Scientist: The target is a DNA-directed RNA polymerase from Streptophyta, possibly just one domain of it. The site is a stretch of beta strands with a neighbouring loop, and the design is a 71-residue minibinder.

Target sequence: MQFTLSFYCFPVSFSPFYFRLETRKKKPFGPRLNYNAEEAVEYQLEALKYNDKPRPDYGVEVMYRFAGFDPFERSTYFGRQFDLGQFERFRRIFHHSTYRVLLGHKEREILSRLWVEENQFKQRVWVRGARPEEEEIFQFTMVQRVGGSWDGYWLTESLTNNDGDAFSGGVAY

Starting binder: MKVNLDDFSKAERVYREVKRRSEGLSLDEIIELAKELYSEIPDTEENKRDKRFAKVFIEDLEFVRRLLEAQ

Backbone model:
Amino acid sequence: MQFTLSFYCFPVSFSPFYFRLETRKKKPFGPRLNYNAEEAVEYQLEALKYNDKPRPDYGVEVMYRFAGFDPFERSTYFGRQFDLGQFERFRRIFHHSTYRVLLGHKEREILSRLWVEENQFKQRVWVRGARPEEEEIFQFTMVQRVGGSWDGYWLTESLTNNDGDAFSGGVAY
Amino acid sequence: MKVNLDDFSKAERVYREVKRRSEGLSLDEIIELAKELYSEIPDTEENKRDKRFAKVFIEDLEFVRRLLEAQ
Repeated sequence: MQFTLSFYCFPVSFSPFYFRLETRKKKPFGPRLNYNAEEAVEYQLEALKYNDKPRPDYGVEVMYRFAGFDPFERSTYFGRQFDLGQFERFRRIFHHSTYRVLLGHKEREILSRLWVEENQFKQRVWVRGARPEEEEIFQFTMVQRVGGSWDGYWLTESLTNNDGDAFSGGVAY
Repeated sequence: MKVNLDDFSKAERVYREVKRRSEGLSLDEIIELAKELYSEIPDTEENKRDKRFAKVFIEDLEFVRRLLEAQ
């Protein structure tokens, strides 16, 4: 394991990097086998920035596809246990919590990249929402799936608020 | 994982000082230095962003320490 101060990578915007195919064809959206962990995070963040293009809550839908929820298991995706087998519940949490800062955010900056192990990656992102006072730091925990229908895909195991309880403002579950 | 600290120089005082001294310190000493420098940043609205970024840096250092201890 290399140590010293080598754990902080400089983020470069991945928007040009994952090669927007300059075609008129509708592209499939969501996880792709050829995305690495950083590309998967960047794709999700870009979708959240333009959450309502081409349709309302498109970005939230992208997030849901990357989550790969099992409809029969509860999840700690947001750092608390929820039944997230229904998109509407997931969507409502995004809109009625601190996670809404991600929706249509104005700026973002990657703060850290940590490879916990070969199949687990953590990335912390500072985000400024639509208002200057709306700033949050989120942590993506990405896991490369082994086996099953998602074998080899980088999916989002959790998205948590770094500095506090995202639900302190009250959320209808 | 490899990290270049130059972009984190925007959380400037903490990152710069730790980078400057890191080769002479253990990881525990680096963490304590970072915490000490963090505590010296006044809790003002002007410093809010810098304090949050410095806190993230400290948390990442503590996480690295936990990873090393698990080996």

Colleague: All the structures and binding effects here are computed, not measured. Each mutant is compared with the parent, the best design up to that point. Residues numbered above 100 always belong to the target.

Scientist: Would F8I, in a binder loop, likely compromise the hold on the target?

Colleague: Unlikely; the predicted hold stays about the same. Neither phenylalanine nor isoleucine gives a reliably placed binder, so there are no contacts to interpret. Phe8 stays.

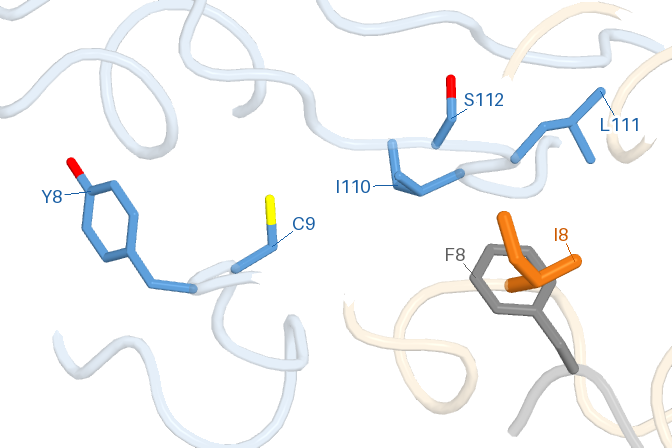
F8I near the target's Tyr8, Cys9, Ile110, Leu111 and Ser112, with the old side chain gray, the new one orange and target residues blue. The close-ups each come from a single predicted structure, whose polar contacts are dashed; a bond that most other predictions lack is treated as absent in the text.

Scientist: If the binder carried F63W, in helix 3, would its predicted binding get stronger?

Colleague: No, predicted binding stays about the same. The binder's placement is as uncertain with the larger ring as without it, so the parent is unchanged.

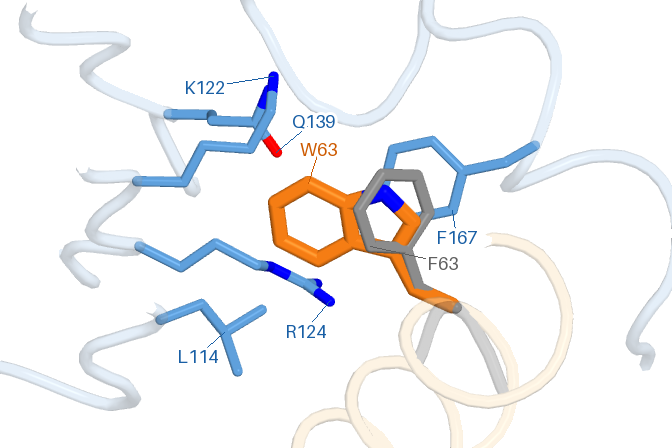
F63W near the target's Leu114, Lys122, Arg124, Gln139 and Phe167, with the old binder superposed on the new pose.

Scientist: Say we engineered Y15V into helix 1. Gain, loss, or no real change?

Colleague: A large predicted gain, and this mutant becomes the parent. The binder now takes a defined position, yet Val15 makes no consistent contact with the target. The effect may be indirect, perhaps through the smaller side chain changing how the binder's helices pack.

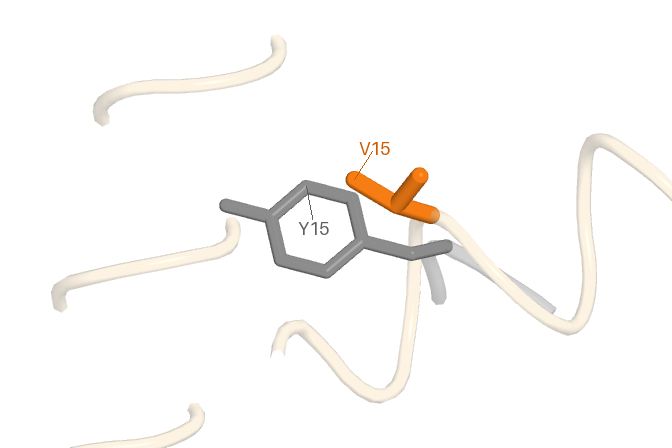
Y15V, with the old binder superposed on the new pose and no target residue near enough to show.

Scientist: Would the F8W and D60W variant be expected to bind less well than the parent?

Colleague: Yes, much weaker binding is predicted. In the parent, Phe8 rests against Ser112 and Leu114. Asp60, in helix 3, hydrogen-bonds to Ser112, lies against Leu114 and Arg124, and forms a salt bridge with that arginine. With both tryptophans, the binder has no dependable placement. Crowding and the lost charge are plausible causes, but the two replacements can't be separated.

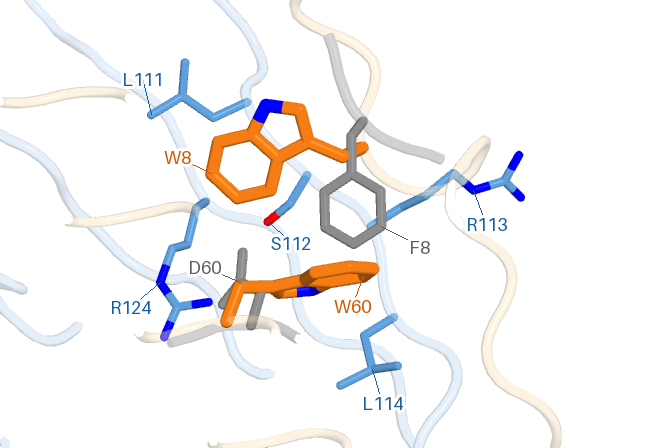
D60W and F8W near the target's Leu111, Ser112, Arg113, Leu114 and Arg124.

Scientist: Would K35W in helix 2, together with F53V in helix 3, likely compromise the hold?

Colleague: Yes, severely, by the prediction, and the placement again becomes uncertain. Lys35 has no regular target contact in this parent, whereas Phe53 covers a hydrophobic patch of Leu111, Trp126 and Ile137. Valine may be too short to fill that space, though the new tryptophan could also contribute.

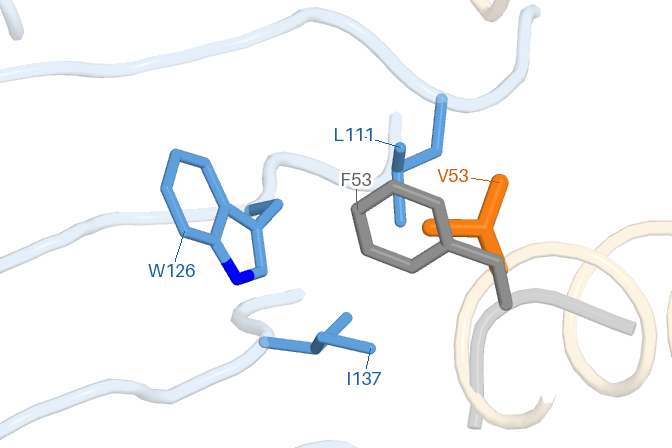
F53V near the target's Leu111, Trp126 and Ile137.

Scientist: If the binder carried A11S in the loop and K55R in helix 3, would modelled binding get stronger?

Colleague: Yes, it is predicted to get stronger, and both carry forward. Ala11 only leans on Glu109, while serine's hydroxyl hydrogen-bonds to it. Lys55 makes no lasting contact, but arginine forms a salt bridge with Asp163 and lies against Phe167. The binder's Val56 also reaches Asp163, while Phe8 leaves Leu114. Both replacements offer a partner to an acidic group, so either could be responsible.

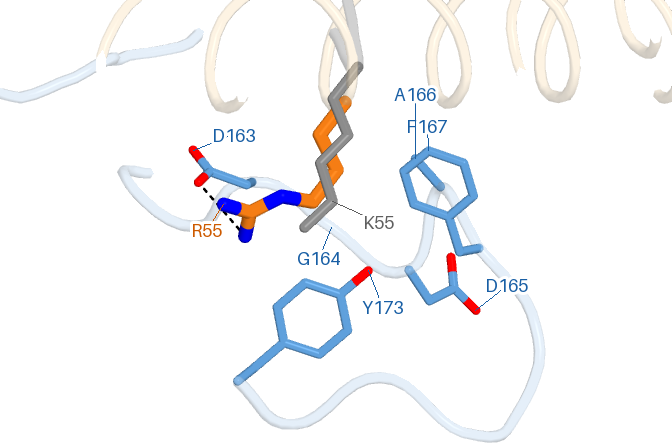
K55R near the target's Asp163, Gly164, Asp165, Ala166, Phe167 and Tyr173.

Scientist: Say we engineered R13P into helix 1. Gain, loss, or no real change?

Colleague: A predicted loss. Neither side chain engages the target, but the binder's Glu12 loses its contact with Leu111, while Phe8 regains Leu114. Proline restricts the backbone and lacks an amide hydrogen, so it may distort the junction with the binding loop. Arg13 stays.

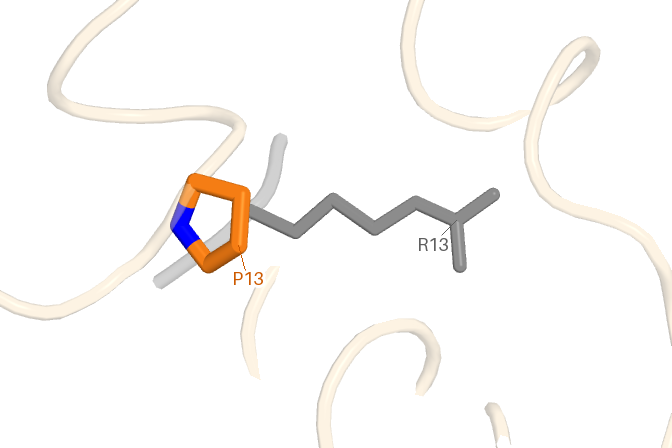
R13P, with no target residue near enough to show.

Scientist: Is a variant with S11Y, R55F, V56A and F63H predicted to bind less well?

Colleague: Yes, far weaker binding is expected, with a shifted pose. Tyr11 gives up the hydrogen bond to Glu109, bonding to Ser112 and touching Leu111 instead. Phe55 only grazes Asn162, with the Asp163 salt bridge gone. Ala56 keeps Arg124 but loses Ile137 and Asp163, and His63 keeps Lys122 while trading Val116 for Leu114. The binder's Asp7 and Ser9 lose contacts too. No single replacement can take the blame.

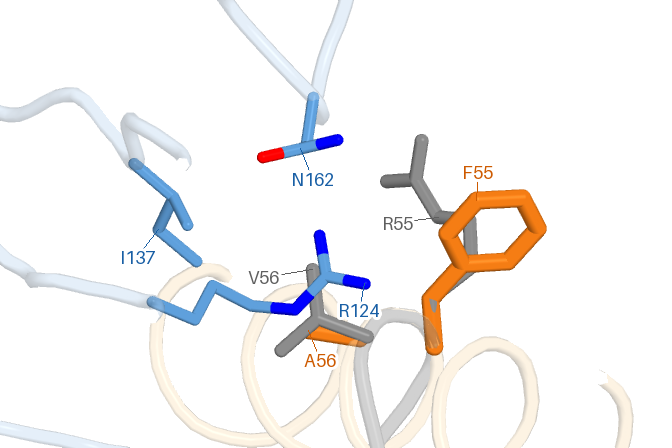
V56A and R55F near the target's Arg124, Ile137 and Asn162, with the old binder superposed on the new pose.

Scientist: Would M1G, S22A, F63L and L67V together likely compromise the hold?

Colleague: Unlikely; the hold is predicted to tighten, and all four enter the parent. Gly1 drops methionine's faint contact with Trp115 and Val116, and position 22, in helix 1, remains off the interface. In helix 3, Leu63 keeps Lys122 but releases Val116, which Val67 touches just as Leu67 does. Phe8 recovers Leu114, and Val56 leaves Asp163. Smaller side chains may let the helix sit more comfortably, but the contacts don't clearly explain the gain.

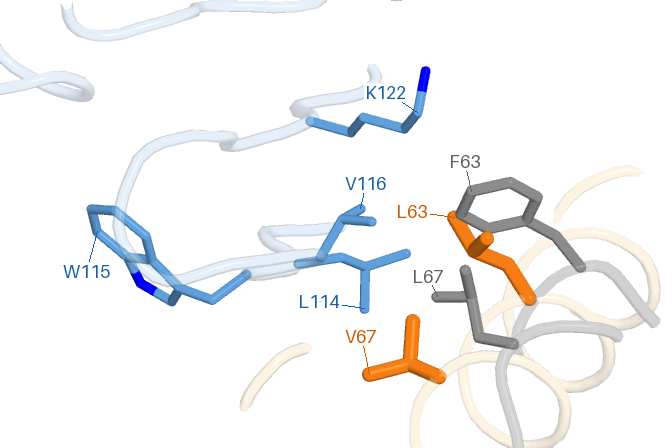
F63L and L67V near the target's Leu114, Trp115, Val116 and Lys122.

Scientist: If the binder carried E59I, in helix 3, would computed binding get stronger?

Colleague: No, it is predicted to weaken sharply. Glu59 forms a salt bridge with Arg124, whereas isoleucine can only lie against it. The pose shifts, separating the binder's Asp7 from Arg113 and Phe8 from Ser112. New salt bridges, from its Lys48 to Glu135 and Arg49 to Glu109, don't compensate. This lone replacement suggests that the charge pair helps position the whole binder.

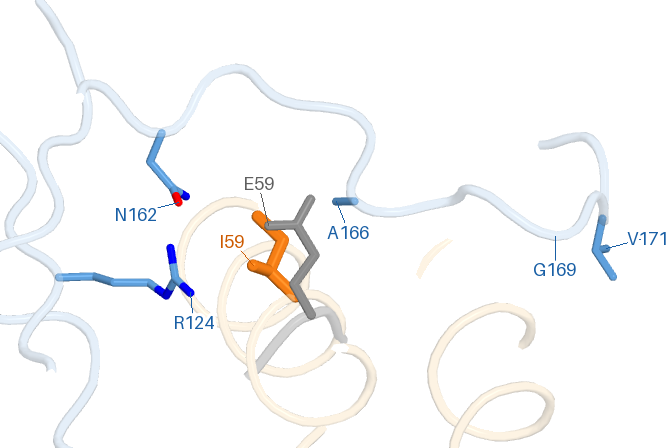
E59I near the target's Arg124, Asn162, Ala166, Gly169 and Val171.

Scientist: Say we engineered in E12M, R49H, E59D and D60P. Gain, loss, or no real change?

Colleague: A large predicted loss, in a different pose. Met12, in the loop, adds Glu109 and Trp126 to the Leu111 contact. But His49, in helix 3, loses arginine's packing on Trp126 and salt bridge with Glu135. Asp59 keeps its charge yet no longer meets Arg124, and Pro60 merely touches Ser112 and Tyr173. Both salt bridges to Arg124 are gone, and proline may bend the helix, though the causes are entangled.

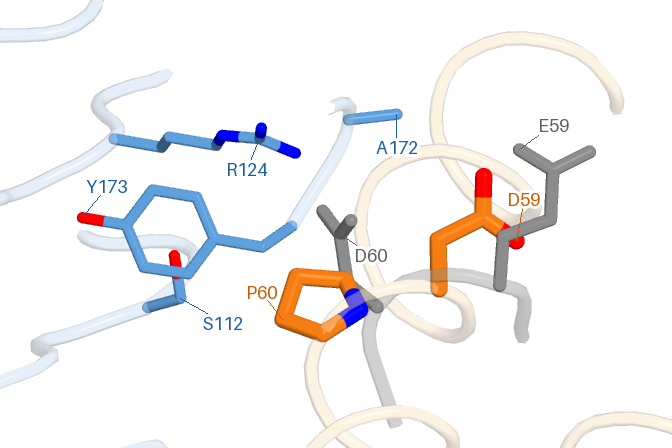
D60P and E59D near the target's Ser112, Arg124, Ala172 and Tyr173, with the old binder superposed on the new pose.

Scientist: Would the S11N variant be expected to bind less well than the parent?

Colleague: No, comparable binding is predicted. Asparagine preserves the hydrogen bond to Glu109 and adds some packing there, while Asp60 loses its packing against Arg124. Either small hydrogen-bond donor seems to serve, and Ser11 stays.

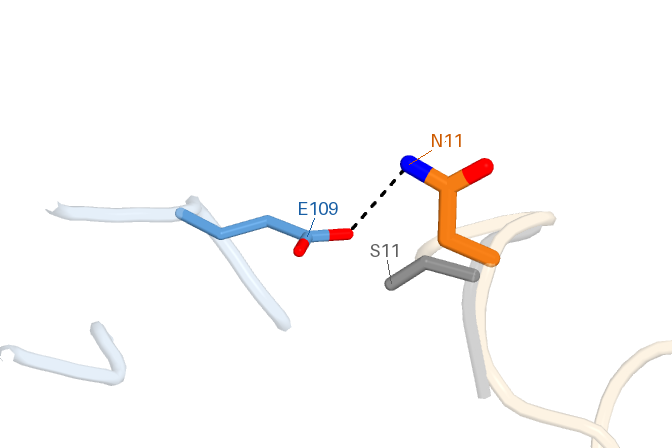
S11N beside the target's Glu109.

Scientist: Would Y38M, in helix 2, with D60S likely compromise the hold?

Colleague: Yes, the predicted hold is far weaker. Position 38 is off the interface either way. Ser60 hydrogen-bonds to Arg124 but lacks aspartate's salt bridge and its contacts with Ser112 and Leu114. New contacts from the binder's Arg52 to Ile137 and Val56 backbone to Arg124 don't make up for it. A neutral side chain is probably a poor substitute here, although Met38 might also disturb the fold.

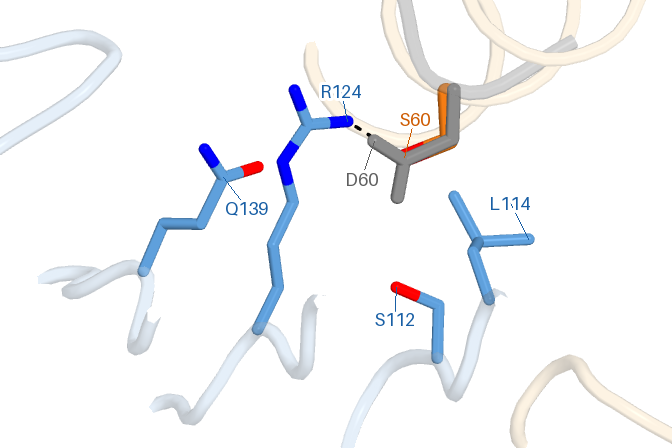
D60S near the target's Ser112, Leu114, Arg124 and Gln139.

Scientist: If the binder carried F53H and E62R, both in helix 3, would modelled binding get stronger?

Colleague: No, it is predicted to become much weaker. His53 keeps Leu111 and hydrogen-bonds to Glu109, but abandons Trp126 and Ile137. Arg62 reaches Tyr173, where glutamate has no contact. The pose shifts, and the binder's Asp7 and Phe8 come away from Arg113 and Ser112. As with valine, the patch seems to miss a large nonpolar ring, though neither mutant changes position 53 alone.

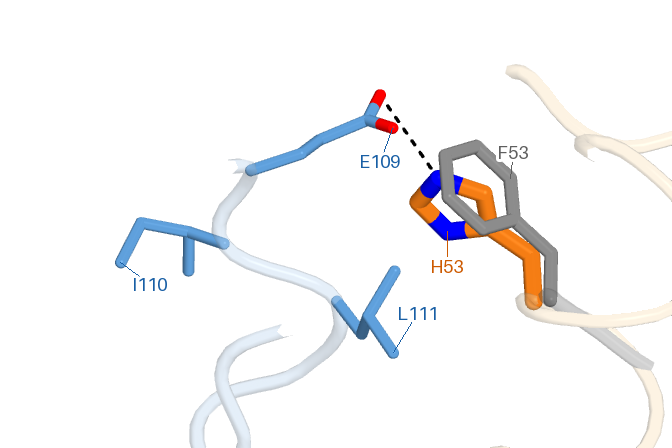
F53H near the target's Glu109, Ile110 and Leu111, with the old binder superposed on the new pose.

Scientist: Say we engineered L63Y into the binder. Gain, loss, or no real change?

Colleague: A predicted loss. Leucine touches only Lys122, while tyrosine adds Leu114, Val116 and a hydrogen bond to Gln120. Those extra contacts don't explain the result; perhaps fitting in the bulkier, partly polar ring costs more than it returns. Leu63 stays.

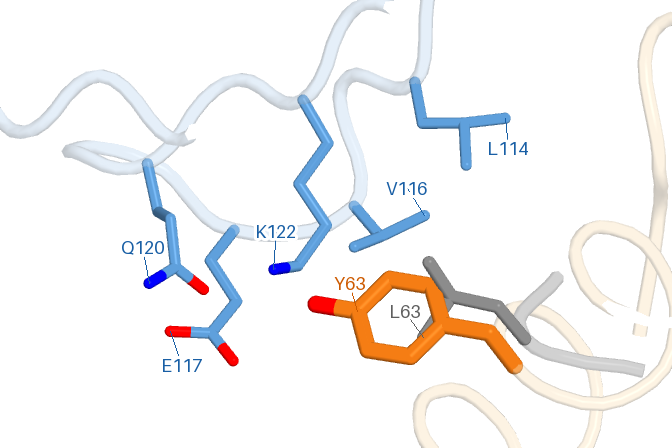
L63Y near the target's Leu114, Val116, Glu117, Gln120 and Lys122.

Scientist: Is the R52K variant, in helix 3, predicted to bind less well?

Colleague: No, similar binding is expected. Lysine loses arginine's hydrogen bond to the Glu135 backbone but keeps the Glu136 salt bridge, adds one to Asp163 and touches Ile137. Either positive side chain appears to suit this acidic area. The parent keeps Arg52.

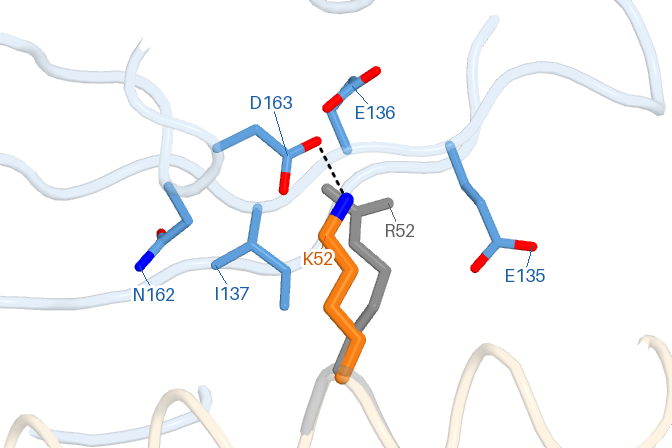
R52K near the target's Glu135, Glu136, Ile137, Asn162 and Asp163.

Scientist: Would V56Q, in the same helix, likely compromise the hold?

Colleague: Yes, badly, according to the prediction. Valine nestles against Arg124 and Ile137. Glutamine keeps both, touches Asp163 and hydrogen-bonds to Arg124, but the binder's Asp60 loses its packing on that arginine. The contacts alone don't account for so large a drop. A longer, polar side chain may be costly to bury in a space that valine fits.

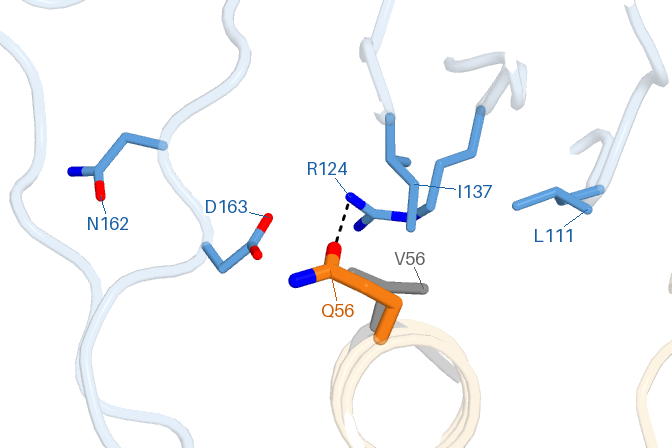
V56Q near the target's Leu111, Arg124, Ile137, Asn162 and Asp163.

Scientist: If the binder carried D7E, R49K, I58W and E62A, would computed binding get stronger?

Colleague: No, it is predicted to weaken greatly, in a different pose. Asp7, in the loop, packs against Arg113 and pairs with it backbone to backbone; Glu7 does neither. Lys49 turns from Trp126 and Glu135 to a salt bridge with Glu109. In helix 3, Trp58 loses isoleucine's contact with Tyr173, and position 62 remains unengaged. With the binder relocated, these losses could be consequences as much as causes.

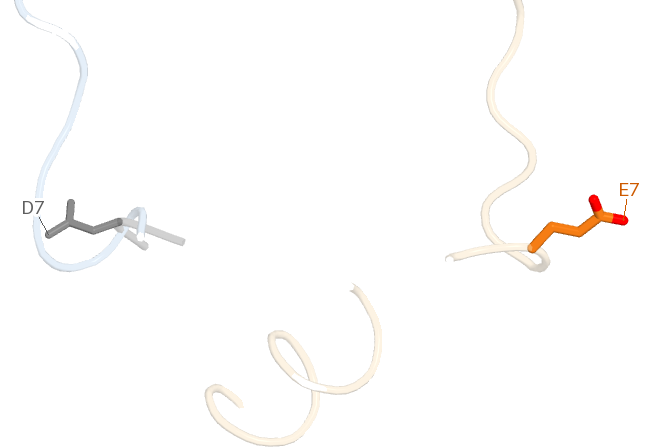
D7E, with the old binder superposed on the new pose and no target residue near enough to show.

Scientist: Which design comes out best overall?

Colleague: The parent carrying M1G, A11S, Y15V, S22A, K55R, F63L and L67V. It is predicted to bind far better than the start, with a confidently modelled interface.

Final binder: GKVNLDDFSKSERVVREVKRRAEGLSLDEIIELAKELYSEIPDTEENKRDKRFARVFIEDLELVRRVLEAQ

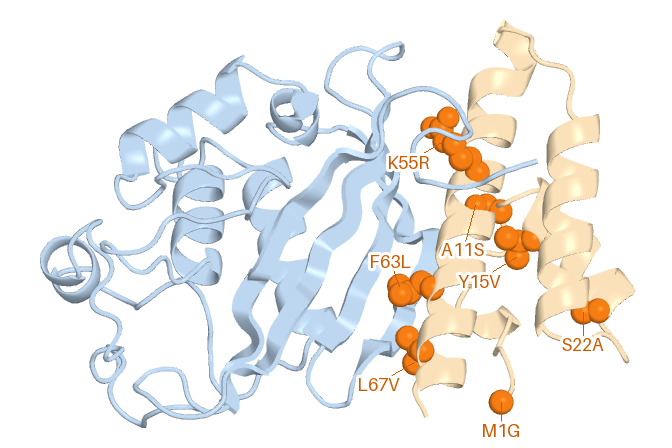
The final complex, with the target pale blue, the binder pale orange and side chains that differ from the start as orange spheres.

Scientist: So what does this target want from a binder?

Colleague: The predictions favor a loop and a helix sharing the strand surface. In the binder's loop, Asp7 and Ser9 make backbone hydrogen bonds with Arg113 and Leu111, Phe8 covers Ser112 and Leu114, and serine or asparagine at position 11 bonds to Glu109.

Along helix 3, they favor Glu59 and Asp60 pairing with Arg124, a large nonpolar ring at 53 over Leu111, Trp126 and Ile137, and compact valine at 56. Arg49 and a positive residue at 52 meet Glu135 and Glu136, Ile58 touches Tyr173, and modest aliphatic side chains at 63 and 67 meet Lys122 and Val116. Arg55's earlier contacts are absent from the final model, so its role is uncertain. Away from the interface, valine is strongly favored over tyrosine at 15.

They disfavor removing the acids facing Arg124, proline at 13, glutamine at 56, tyrosine at 63 and, less certainly, a smaller or polar residue at 53. Extra contacts alone are no reason to expect tighter binding.